# Side-chain swaps in a nanobody against a CZB domain-containing protein

The target was a CZB domain-containing protein from Thiodiazotropha.

Target sequence: MEETISSTSLRTFVELAKFDHLVFKFSIYKAFLGLAELPSDALSDHRSCRLGQWYYNGEGVSCFSNLPGYREIEAPHQDVHKYGKQALIHLESGDKQASINNISLMEEASLQVISNLEGLAQSGESNAHILCADDAQ

Starting nanobody, numbered sequentially rather than by an antibody scheme: EVQLVESGGGLVQAGGSLRLSCAASGSIARIVYMRWYRQAPGKQRELVASINADGTIKYVDSVKGRFTISRDNAENTLYLQMNSLKPEDTAVYYCWDLRKGYPFEDYWGQGTQVTVSS

Structure prediction before any mutation:
Amino acid sequence: MEETISSTSLRTFVELAKFDHLVFKFSIYKAFLGLAELPSDALSDHRSCRLGQWYYNGEGVSCFSNLPGYREIEAPHQDVHKYGKQALIHLESGDKQASINNISLMEEASLQVISNLEGLAQSGESNAHILCADDAQ
Amino acid sequence: EVQLVESGGGLVQAGGSLRLSCAASGSIARIVYMRWYRQAPGKQRELVASINADGTIKYVDSVKGRFTISRDNAENTLYLQMNSLKPEDTAVYYCWDLRKGYPFEDYWGQGTQVTVSS
């Protein structure tokens, strides 16, 4: 029963994280196309977003960190934020080619994030023995 | 509902002064950046001055020493003091803010006309 509840909770979060990820990219695209203003220094790093908080300080690290797919999320997640920020920095300096190149790198990292998030959710659904380490009361 | 309402624009002689105000409402606790932009006839909208949540202030070179941006946190009002006005400062001035959300939302005011006569 508890493993099933944790697996459902993981799937729900993964789908939310995938959606957050698309909205983040859309914000970058809107800025690149001149449809919105988004200063590069307004972007938080990968630790401060919802996925990052879950990953480093929340249920991710305490409940799911030993599942296949979990650790593979970190590097491409960091890269999405890095390349998204770099795309805005180059846009601000007027270097549209460098901005486009960083958008392309962001998209490559984005595919890895989505793939690893899906793999993690599937690992949770296949593993009946998920135990959370959040025991300091 | 989120609103940005500018006021304080008008007609002024060169060398004169104006003070613009922008009253912000709605989810104001989420505001992370506030800026003044302007758009002269036939030109693209340009940044004039910005202030972020930690008080960091930036100006476009053409207004440094003449314009002062400030924010009254108690009243959620952004100000632009414009001194030593020049005809080149004639534009519609827009208030803008950026708010933390999903993941960011930006909002614009309707604009206030500033006209500087020689």
């Amino acid at each position: 029963m508890e493993e099933t509840i944790s697996s459902t909770s993981l799937r729900t979060f993964v789908e939310l994280a995938k959606f957050d990820h698309l909205v983040f990219k859309f914000s970058i695209y809107k800025a690149f196309l001149g449809l919105a203003e988004l200063p590069s220094d307004a972007l938080s790093d990968h630790r401060s977003c919802r996925l990052g908080q879950w990953y480093y300080n929340g249920e991710g690290v305490s409940c799911f960190s030993n599942l296949p797919g979990y650790r593979e999320i970190e590097a491409p997640h960091q890269d999405v934020h890095k390349y998204g920020k770099q795309a805005l920095i180059h846009l601000e300096s007027g270097d549209k080619q460098a901005s486009i190149n960083n958008i392309s790198l962001m998209e490559e990292a984005s595919l890895q994030v989505i793939s690893n998030l899906e793999g993690l959710a599937q690992s949770g659904e296949s593993n009946a023995h998920i135990l959370c380490a959040d025991d300091a009361q | 509902e989120v609103q940005l309402v500018e006021s304080g624009g008008g007609l002024v002689q060169a060398g004169g002064s104006l003070r613009l105000s922008c009253a912000a409402s709605g989810s104001i606790a989420r505001i992370v950046y506030m800026r003044w932009y302007r758009q002269a006839p036939g030109k693209q909208r340009e940044l004039v001055a910005s202030i972020n949540a930690d008080g960091t202030i930036k100006y476009v070179d053409s207004v440094k020493g003449r314009f002062t941006i400030s924010r009254d946190n108690a009243e959620n009002t952004l100000y632009l003091q414009m001194n030593s006005l020049k005809p080149e400062d004639t534009a519609v001035y827009y208030c803008w803010d950026l708010r933390k959300g999903y993941p960011f939302e930006d909002y614009w005011g309707q604009g206030t006309q500033v006209t500087v006569s020689s």

All structures and outcomes described here were predicted by computation, and none was measured.

## 1. Tyr102 to Trp

Swapping Tyr102 to Trp in the binder's CDR3 left predicted binding about the same. Tyrosine had rested against target Phe19, Asp20 and Val23, hydrogen bonding to the backbone and side chain of Asp20. Tryptophan kept only the Val23 contact, while binder Tyr33 gained a bond to the target's Asp41 backbone. The tyrosine's contacts thus appeared replaceable. The starting design remained the template, the design on which further swaps were made.

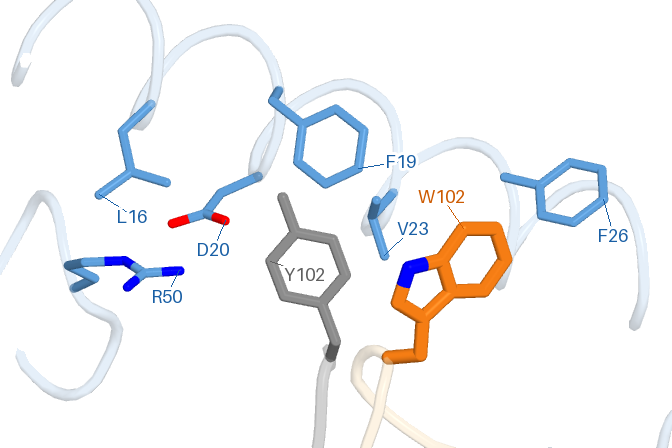
Tyr102 to Trp, with the old side chain gray, the new one orange, and target residues including Phe19, Asp20 and Val23 blue. These views use one predicted model apiece and draw its polar contacts as dashes; the text counts only contacts that most of the models share.

## 2. Tyr102 to Asn, Phe104 to Tyr and Asp106 to Asn

With Tyr102 to Asn, Phe104 to Tyr and Asp106 to Asn, all in CDR3, the design scored above the template. Tyr104 preserved the ring's packing against target Leu38, Ala42 and Leu43, and added hydrogen bonds to the backbone of target Ala42 and Ser44 and to the Ser44 side chain.

Asn102 gave up target Phe19 and the Asp20 side chain, but still touched Val23 and bonded to the backbone at Asp20 and, newly, Phe24. Binder Asn106 kept the bond to the target's Glu37 backbone, and its packing shifted from Ala36 to Glu37. Removing a negative charge beside that glutamate may have helped, although this step could not apportion credit. All three swaps were carried forward.

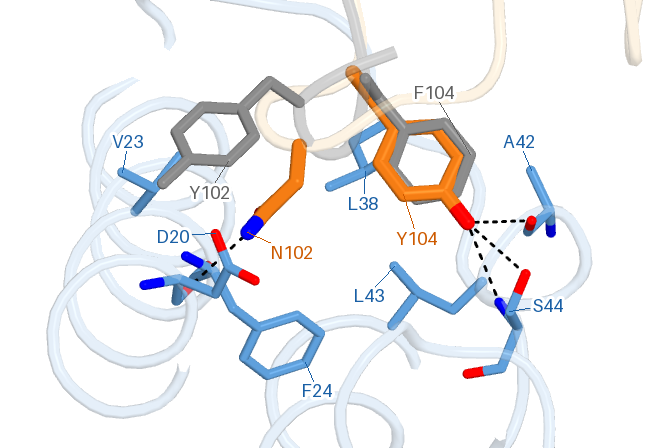
Phe104 to Tyr and Tyr102 to Asn, with target Asp20, Val23, Phe24, Leu38, Ala42, Leu43 and Ser44.

## 3. Leu98 to Phe and Tyr104 to His

Predicted binding was far weaker after the CDR3 swaps Leu98 to Phe and Tyr104 to His. Both original residues had leaned on target Leu38, but the variant could not be placed reliably, so its contacts were unknown. Phenylalanine may have crowded that patch, or the shorter histidine may have failed to reach the tyrosine's hydrogen-bond partners. Neither swap was kept.

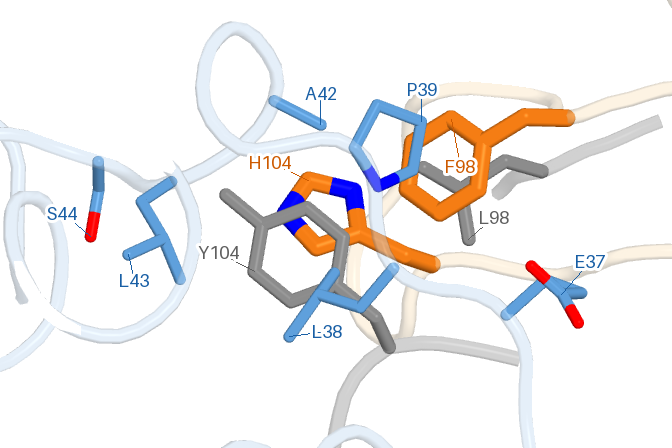
Leu98 to Phe and Tyr104 to His, with target residues including Leu38, Ala42 and Ser44.

## 4. Asn102 to Trp and Pro103 to Gly

The CDR3 pair Asn102 to Trp and Pro103 to Gly scored about level with the template, which was retained. Tryptophan exchanged asparagine's contacts for nonpolar packing against target Leu16 and Phe19. Where proline had rested on target Val23, glycine only grazed Val23 and Ser27. Binder Tyr104 lost its packing on target Ala42 and its bond to the Ser44 side chain, while binder Asn106 gained contact with target Ala36. Gains and losses may have cancelled.

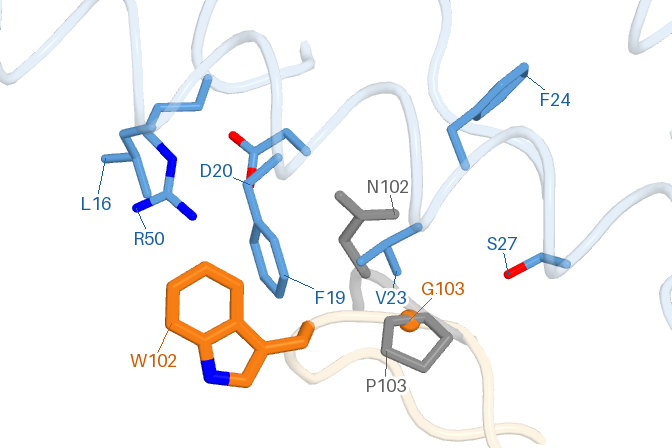
Asn102 to Trp and Pro103 to Gly, with target residues including Leu16, Phe19, Val23 and Ser27.

## 5. Arg35 to Tyr and Asn102 to Trp

Combining Arg35 to Tyr in CDR1 with Asn102 to Trp made the modelled interaction much weaker, and both swaps were dropped. Arg35 had formed a salt bridge with target Glu37, which a neutral tyrosine could not reproduce. No dependable complex emerged. Because Trp102 had been tolerated in step 4, the lost arginine was the likelier cause, though that earlier variant also carried Gly103.

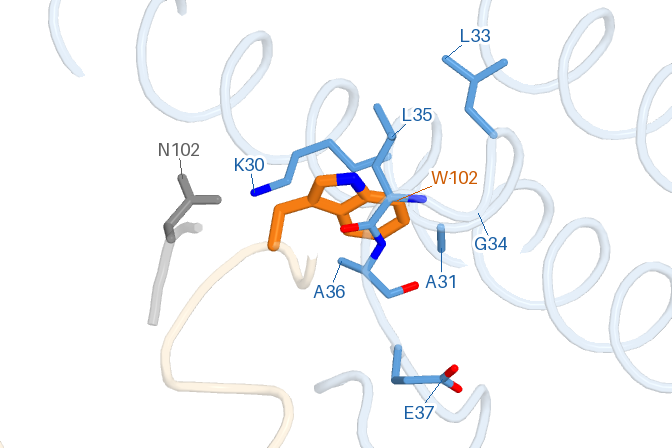
Asn102 to Trp, with the variant laid onto the template's pose and target residues including Lys30, Leu35 and Glu37 drawn.

## 6. Tyr104 to Phe

Returning Tyr104 to Phe gave a design that underperformed in silico. The ring still lay against target Leu38, Ala42 and Leu43, but the hydrogen bonds to Ala42 and Ser44 disappeared, and binder Trp96 lost contact with target Pro39. This reversal isolated one swap from step 2 and suggested that the hydroxyl mattered, probably by fastening the ring to polar groups beside the hydrophobic patch. Tyrosine stayed.

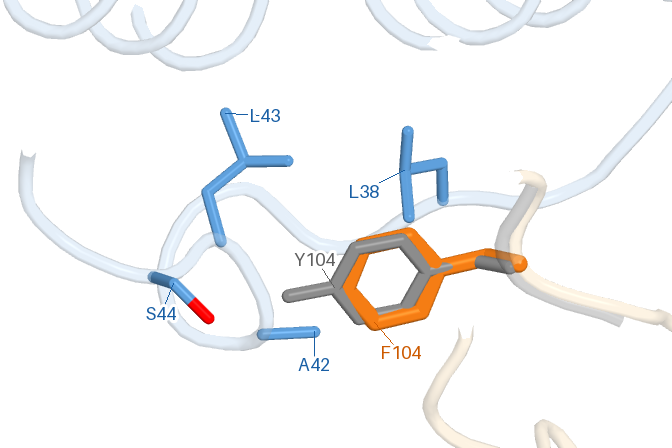
Tyr104 to Phe, with target Leu38, Ala42, Leu43 and Ser44.

## 7. Met34 to Arg and Pro103 to Val

Met34 to Arg in CDR1, together with Pro103 to Val in CDR3, was superior by the score and became the template. Neither residue at position 34 touched the target consistently, and valine met target Val23 as proline had. Binder Arg35 gained packing against target Pro39, and binder Asn106 against target Ala36, whereas binder Asn102 let go of target Asp20, Val23 and Phe24. Removing proline's backbone constraint may have let the loop resettle, but the contacts did not clearly explain the gain or favor either swap.

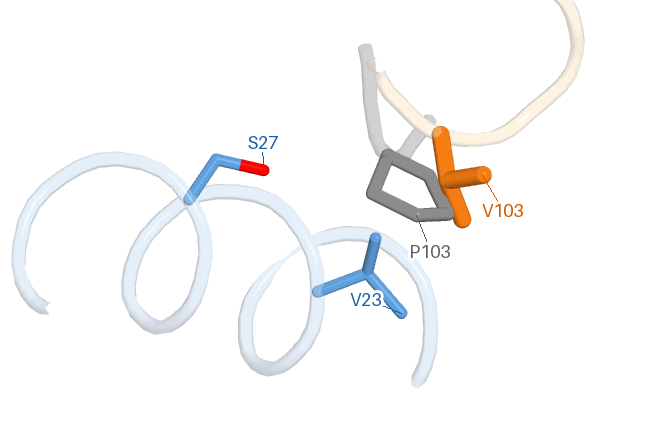
Pro103 to Val, with target Val23 and Ser27.

## 8. Arg35 to Lys and Leu98 to Asn

A variant carrying Arg35 to Lys and Leu98 to Asn scored far below the template and was set aside. Arginine had lain against target Pro39 and leucine against target Leu38; the position of their replacements was uncertain. Lysine preserves the charge but lacks arginine's broad, flat end, while asparagine puts a polar group where a hydrophobic one had been. Either difference could have been responsible.

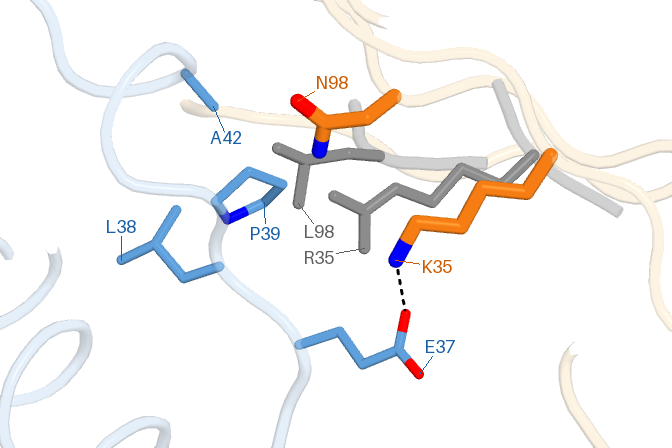
Arg35 to Lys and Leu98 to Asn, with target Glu37, Leu38, Pro39 and Ala42.

## 9. Asn102 to Arg and Asn106 to Arg

Swapping Asn102 to Arg and Asn106 to Arg made predicted binding much weaker. In the template, which was kept, Asn102 now hydrogen bonded to target Arg50, and Asn106 fitted against target Ala36 and Glu37 while bonding to the latter's backbone. The variant had no credible binding mode. Arg102 may have been repelled by target Arg50, or Arg106 may have been too long for its site despite the nearby negative charge.

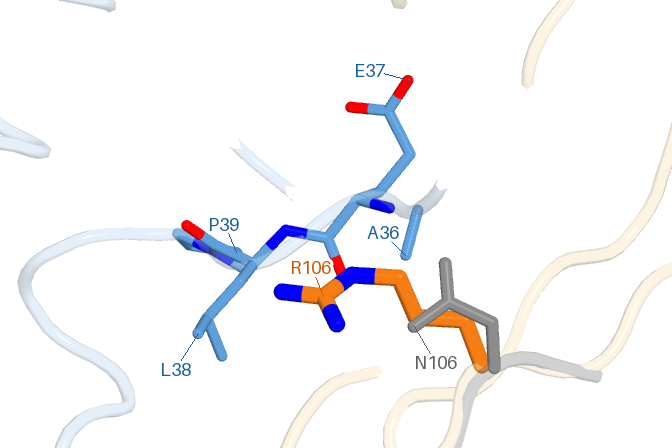
Asn106 to Arg, with the variant laid onto the template's pose beside target Ala36, Glu37, Leu38 and Pro39.

## 10. Trp96 to Thr

The single swap Trp96 to Thr, at the base of CDR3, was far inferior by the score. The indole had covered target Glu37 and Pro39, and without it the binder found no reliable placement. A small, branched threonine probably could not supply the broad surface against which proline rings pack well. Tryptophan was retained.

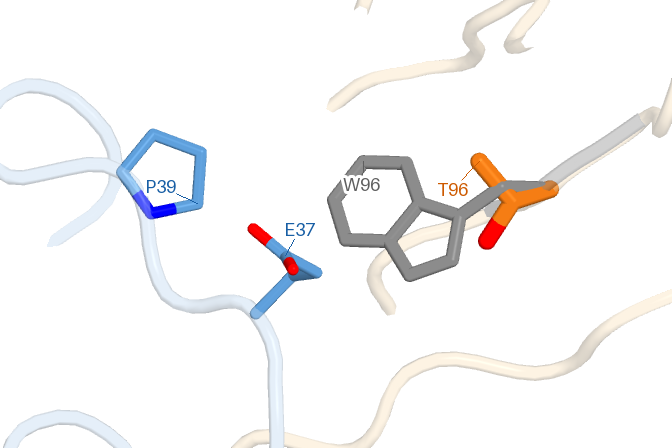
Trp96 to Thr, with the variant laid onto the template's pose beside target Glu37 and Pro39.

## 11. Asn52 to Glu, Tyr104 to Phe and Asn106 to Met

The modelled interaction became far weaker with Asn52 to Glu in CDR2, Tyr104 to Phe and Asn106 to Met, so the template stood. Asn52 had hydrogen bonded to target Asp41, where a glutamate would bring like charges together. Phe104 had already proved unfavorable alone, and Met106 replaced a compact polar residue beside target Glu37. With no trustworthy structure, these possible costs could not be separated.

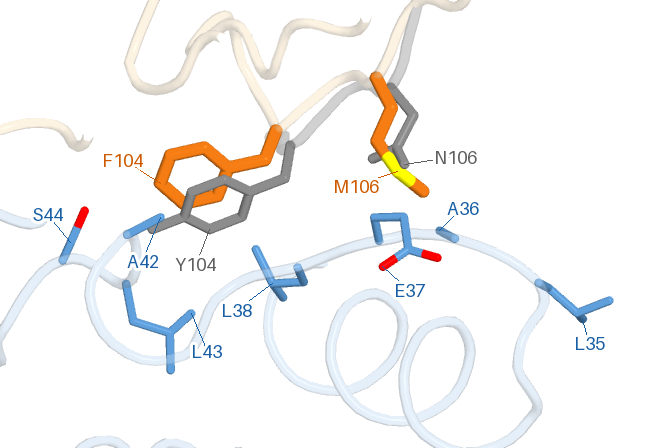
Tyr104 to Phe and Asn106 to Met, overlaid on the template's pose with target residues including Glu37, Leu38 and Ser44.

## 12. Arg35 to Ile, Lys100 to Arg and Val103 to Ile

Arg35 to Ile, joined by the CDR3 swaps Lys100 to Arg and Val103 to Ile, underperformed severely in silico and was discarded. The original residues had, respectively, packed against target Pro39, brushed Ser44 and rested on Val23. New contacts could not be assigned. The CDR3 swaps were conservative, so suspicion fell on the loss of arginine, as in step 5, although it was never tested alone.

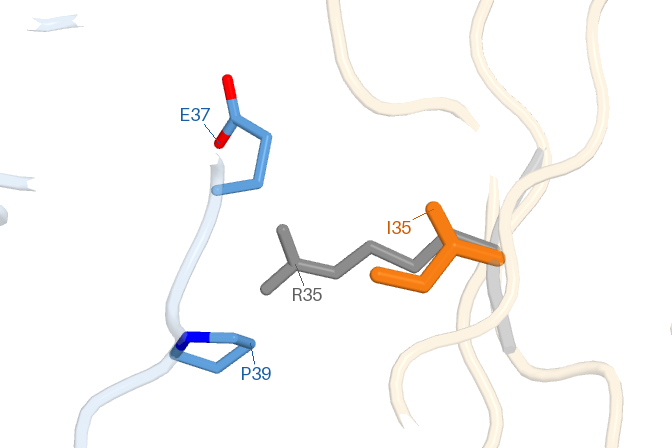
Arg35 to Ile, overlaid on the template's pose with target Glu37 and Pro39.

## 13. Tyr33 to Val, Tyr104 to Phe and Asn106 to Leu

With Tyr33 to Val in CDR1, Tyr104 to Phe and Asn106 to Leu, the design scored far below the template. Tyr33 had packed against target Pro39, Asp41 and Ala42 and hydrogen bonded to Asp41. Each swap removed a polar group from a hydrogen-bonding residue, which may explain why no convincing complex was obtained. None was adopted.

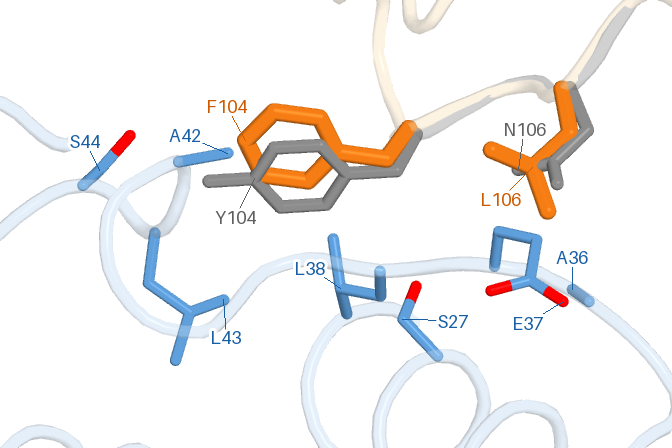
Tyr104 to Phe and Asn106 to Leu, overlaid on the template's pose with target residues including Ala36, Glu37 and Ser44.

## 14. Val103 to Glu and Tyr104 to Ile

Predicted binding was far weaker for Val103 to Glu with Tyr104 to Ile, and the template was unchanged. The variant's orientation on the target was unresolved. Glutamate would have put a charge beside the nonpolar target Val23, while isoleucine lacked both the ring that met target Leu38 and Leu43 and the hydroxyl implicated in step 6.

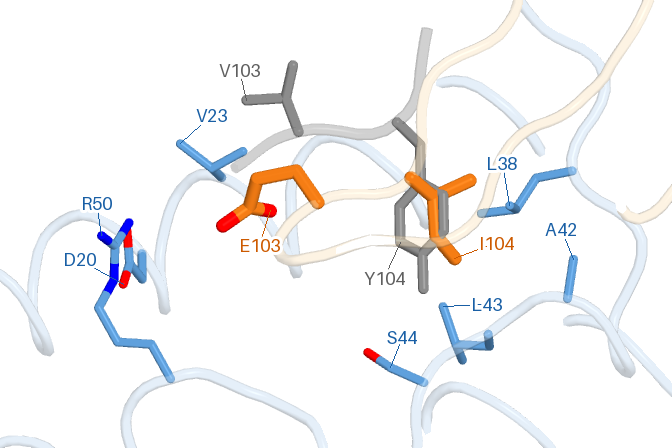
Val103 to Glu and Tyr104 to Ile, with target residues including Val23, Leu38, Leu43 and Ser44.

## 15. Val103 to Ala

Val103 to Ala outperformed the template in silico and was carried forward. Valine had packed against target Val23, whereas alanine scarcely reached it, so added contact did not explain the gain. A smaller side chain may have let the loop sit more comfortably, consistent with the tolerance of glycine in step 4.

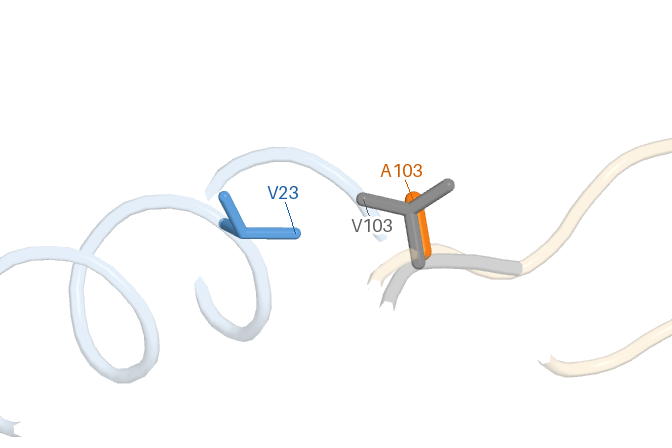
Val103 to Ala, with target Val23.

## 16. Trp96 to Phe and Ala103 to Thr

The pairing of Trp96 to Phe with Ala103 to Thr was far inferior by the score and was not kept. It yielded no reliable bound structure. Phenylalanine may have been too small to span target Glu37 and Pro39 as tryptophan had, in keeping with step 10. Threonine also restored a branched side chain near target Val23 and may have shared the blame.

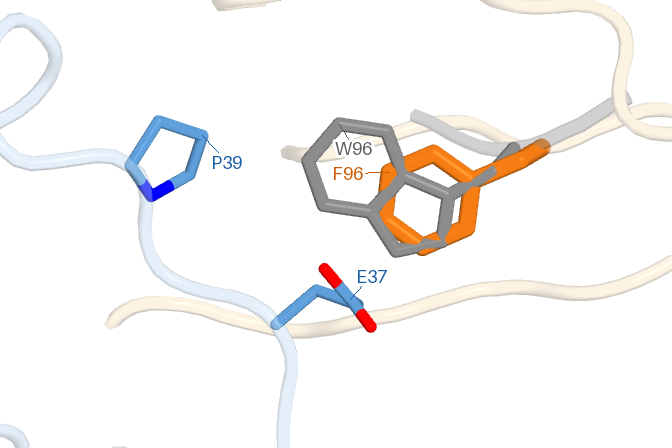
Trp96 to Phe, with target Glu37 and Pro39.

## 17. Tyr33 to Leu

After Tyr33 to Leu, the modelled interaction was much weaker, and the swap was rejected. Leucine still touched target Pro39, Asp41 and Ala42 but lost the hydrogen bond to Asp41. Binder Trp96 also lost target Pro39, and binder Asn106 lost both target Ala36 and its bond to the Glu37 backbone. Tyrosine therefore seemed to help align the wider interface in a way that leucine's packing could not.

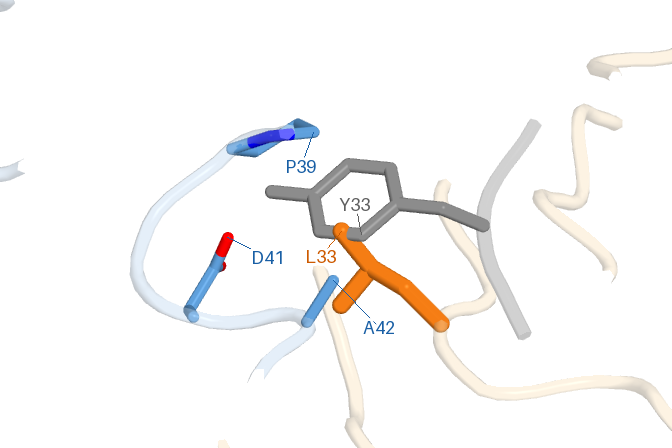
Tyr33 to Leu, with target Pro39, Asp41 and Ala42.

## The resulting design and the target's preferences

The best design came from step 15 and scored far above the start, with a predicted interface of moderate confidence. Its net swaps were Met34 to Arg, Tyr102 to Asn, Pro103 to Ala, Phe104 to Tyr and Asp106 to Asn.

Final sequence: EVQLVESGGGLVQAGGSLRLSCAASGSIARIVYRRWYRQAPGKQRELVASINADGTIKYVDSVKGRFTISRDNAENTLYLQMNSLKPEDTAVYYCWDLRKGNAYENYWGQGTQVTVSS

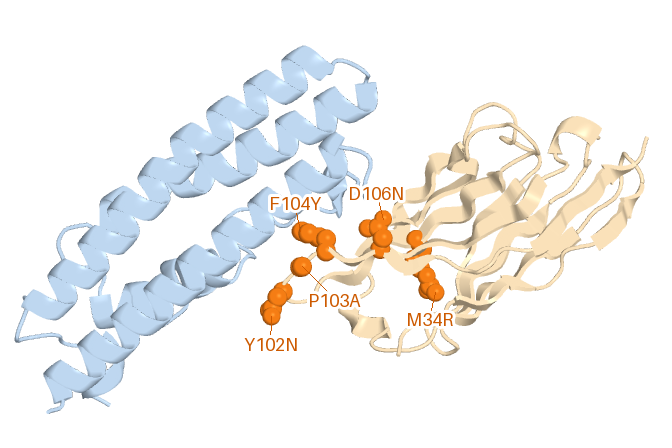
The whole final complex, with the target pale blue, the binder pale orange and side chains that differ from the start as orange spheres.

The predictions favored a binder that gripped the target from Ala36 to Ser44 with aromatic packing and hydrogen bonds. Single swaps gave the clearest evidence: a broad tryptophan at binder position 96 over target Glu37 and Pro39, a tyrosine at 33 bonding to target Asp41, and a tyrosine at 104 lying on target Leu38 and Leu43 while bonding to the Ala42 and Ser44 backbone.

Combined swaps gave less direct support for binder Arg35, salt bridged to target Glu37, for leucine at 98, and for compact, neutral asparagines at 52 and 106. The binder's framework residues Tyr37 and Trp108 also met target Glu37 but were never varied. Binder position 102 appeared fairly tolerant, and 103 did best with a small alanine.

The predictions argued against shrinking the key aromatics or removing their hydroxyls, and more tentatively against replacing Arg35 or placing like charges beside target Asp41 or Arg50.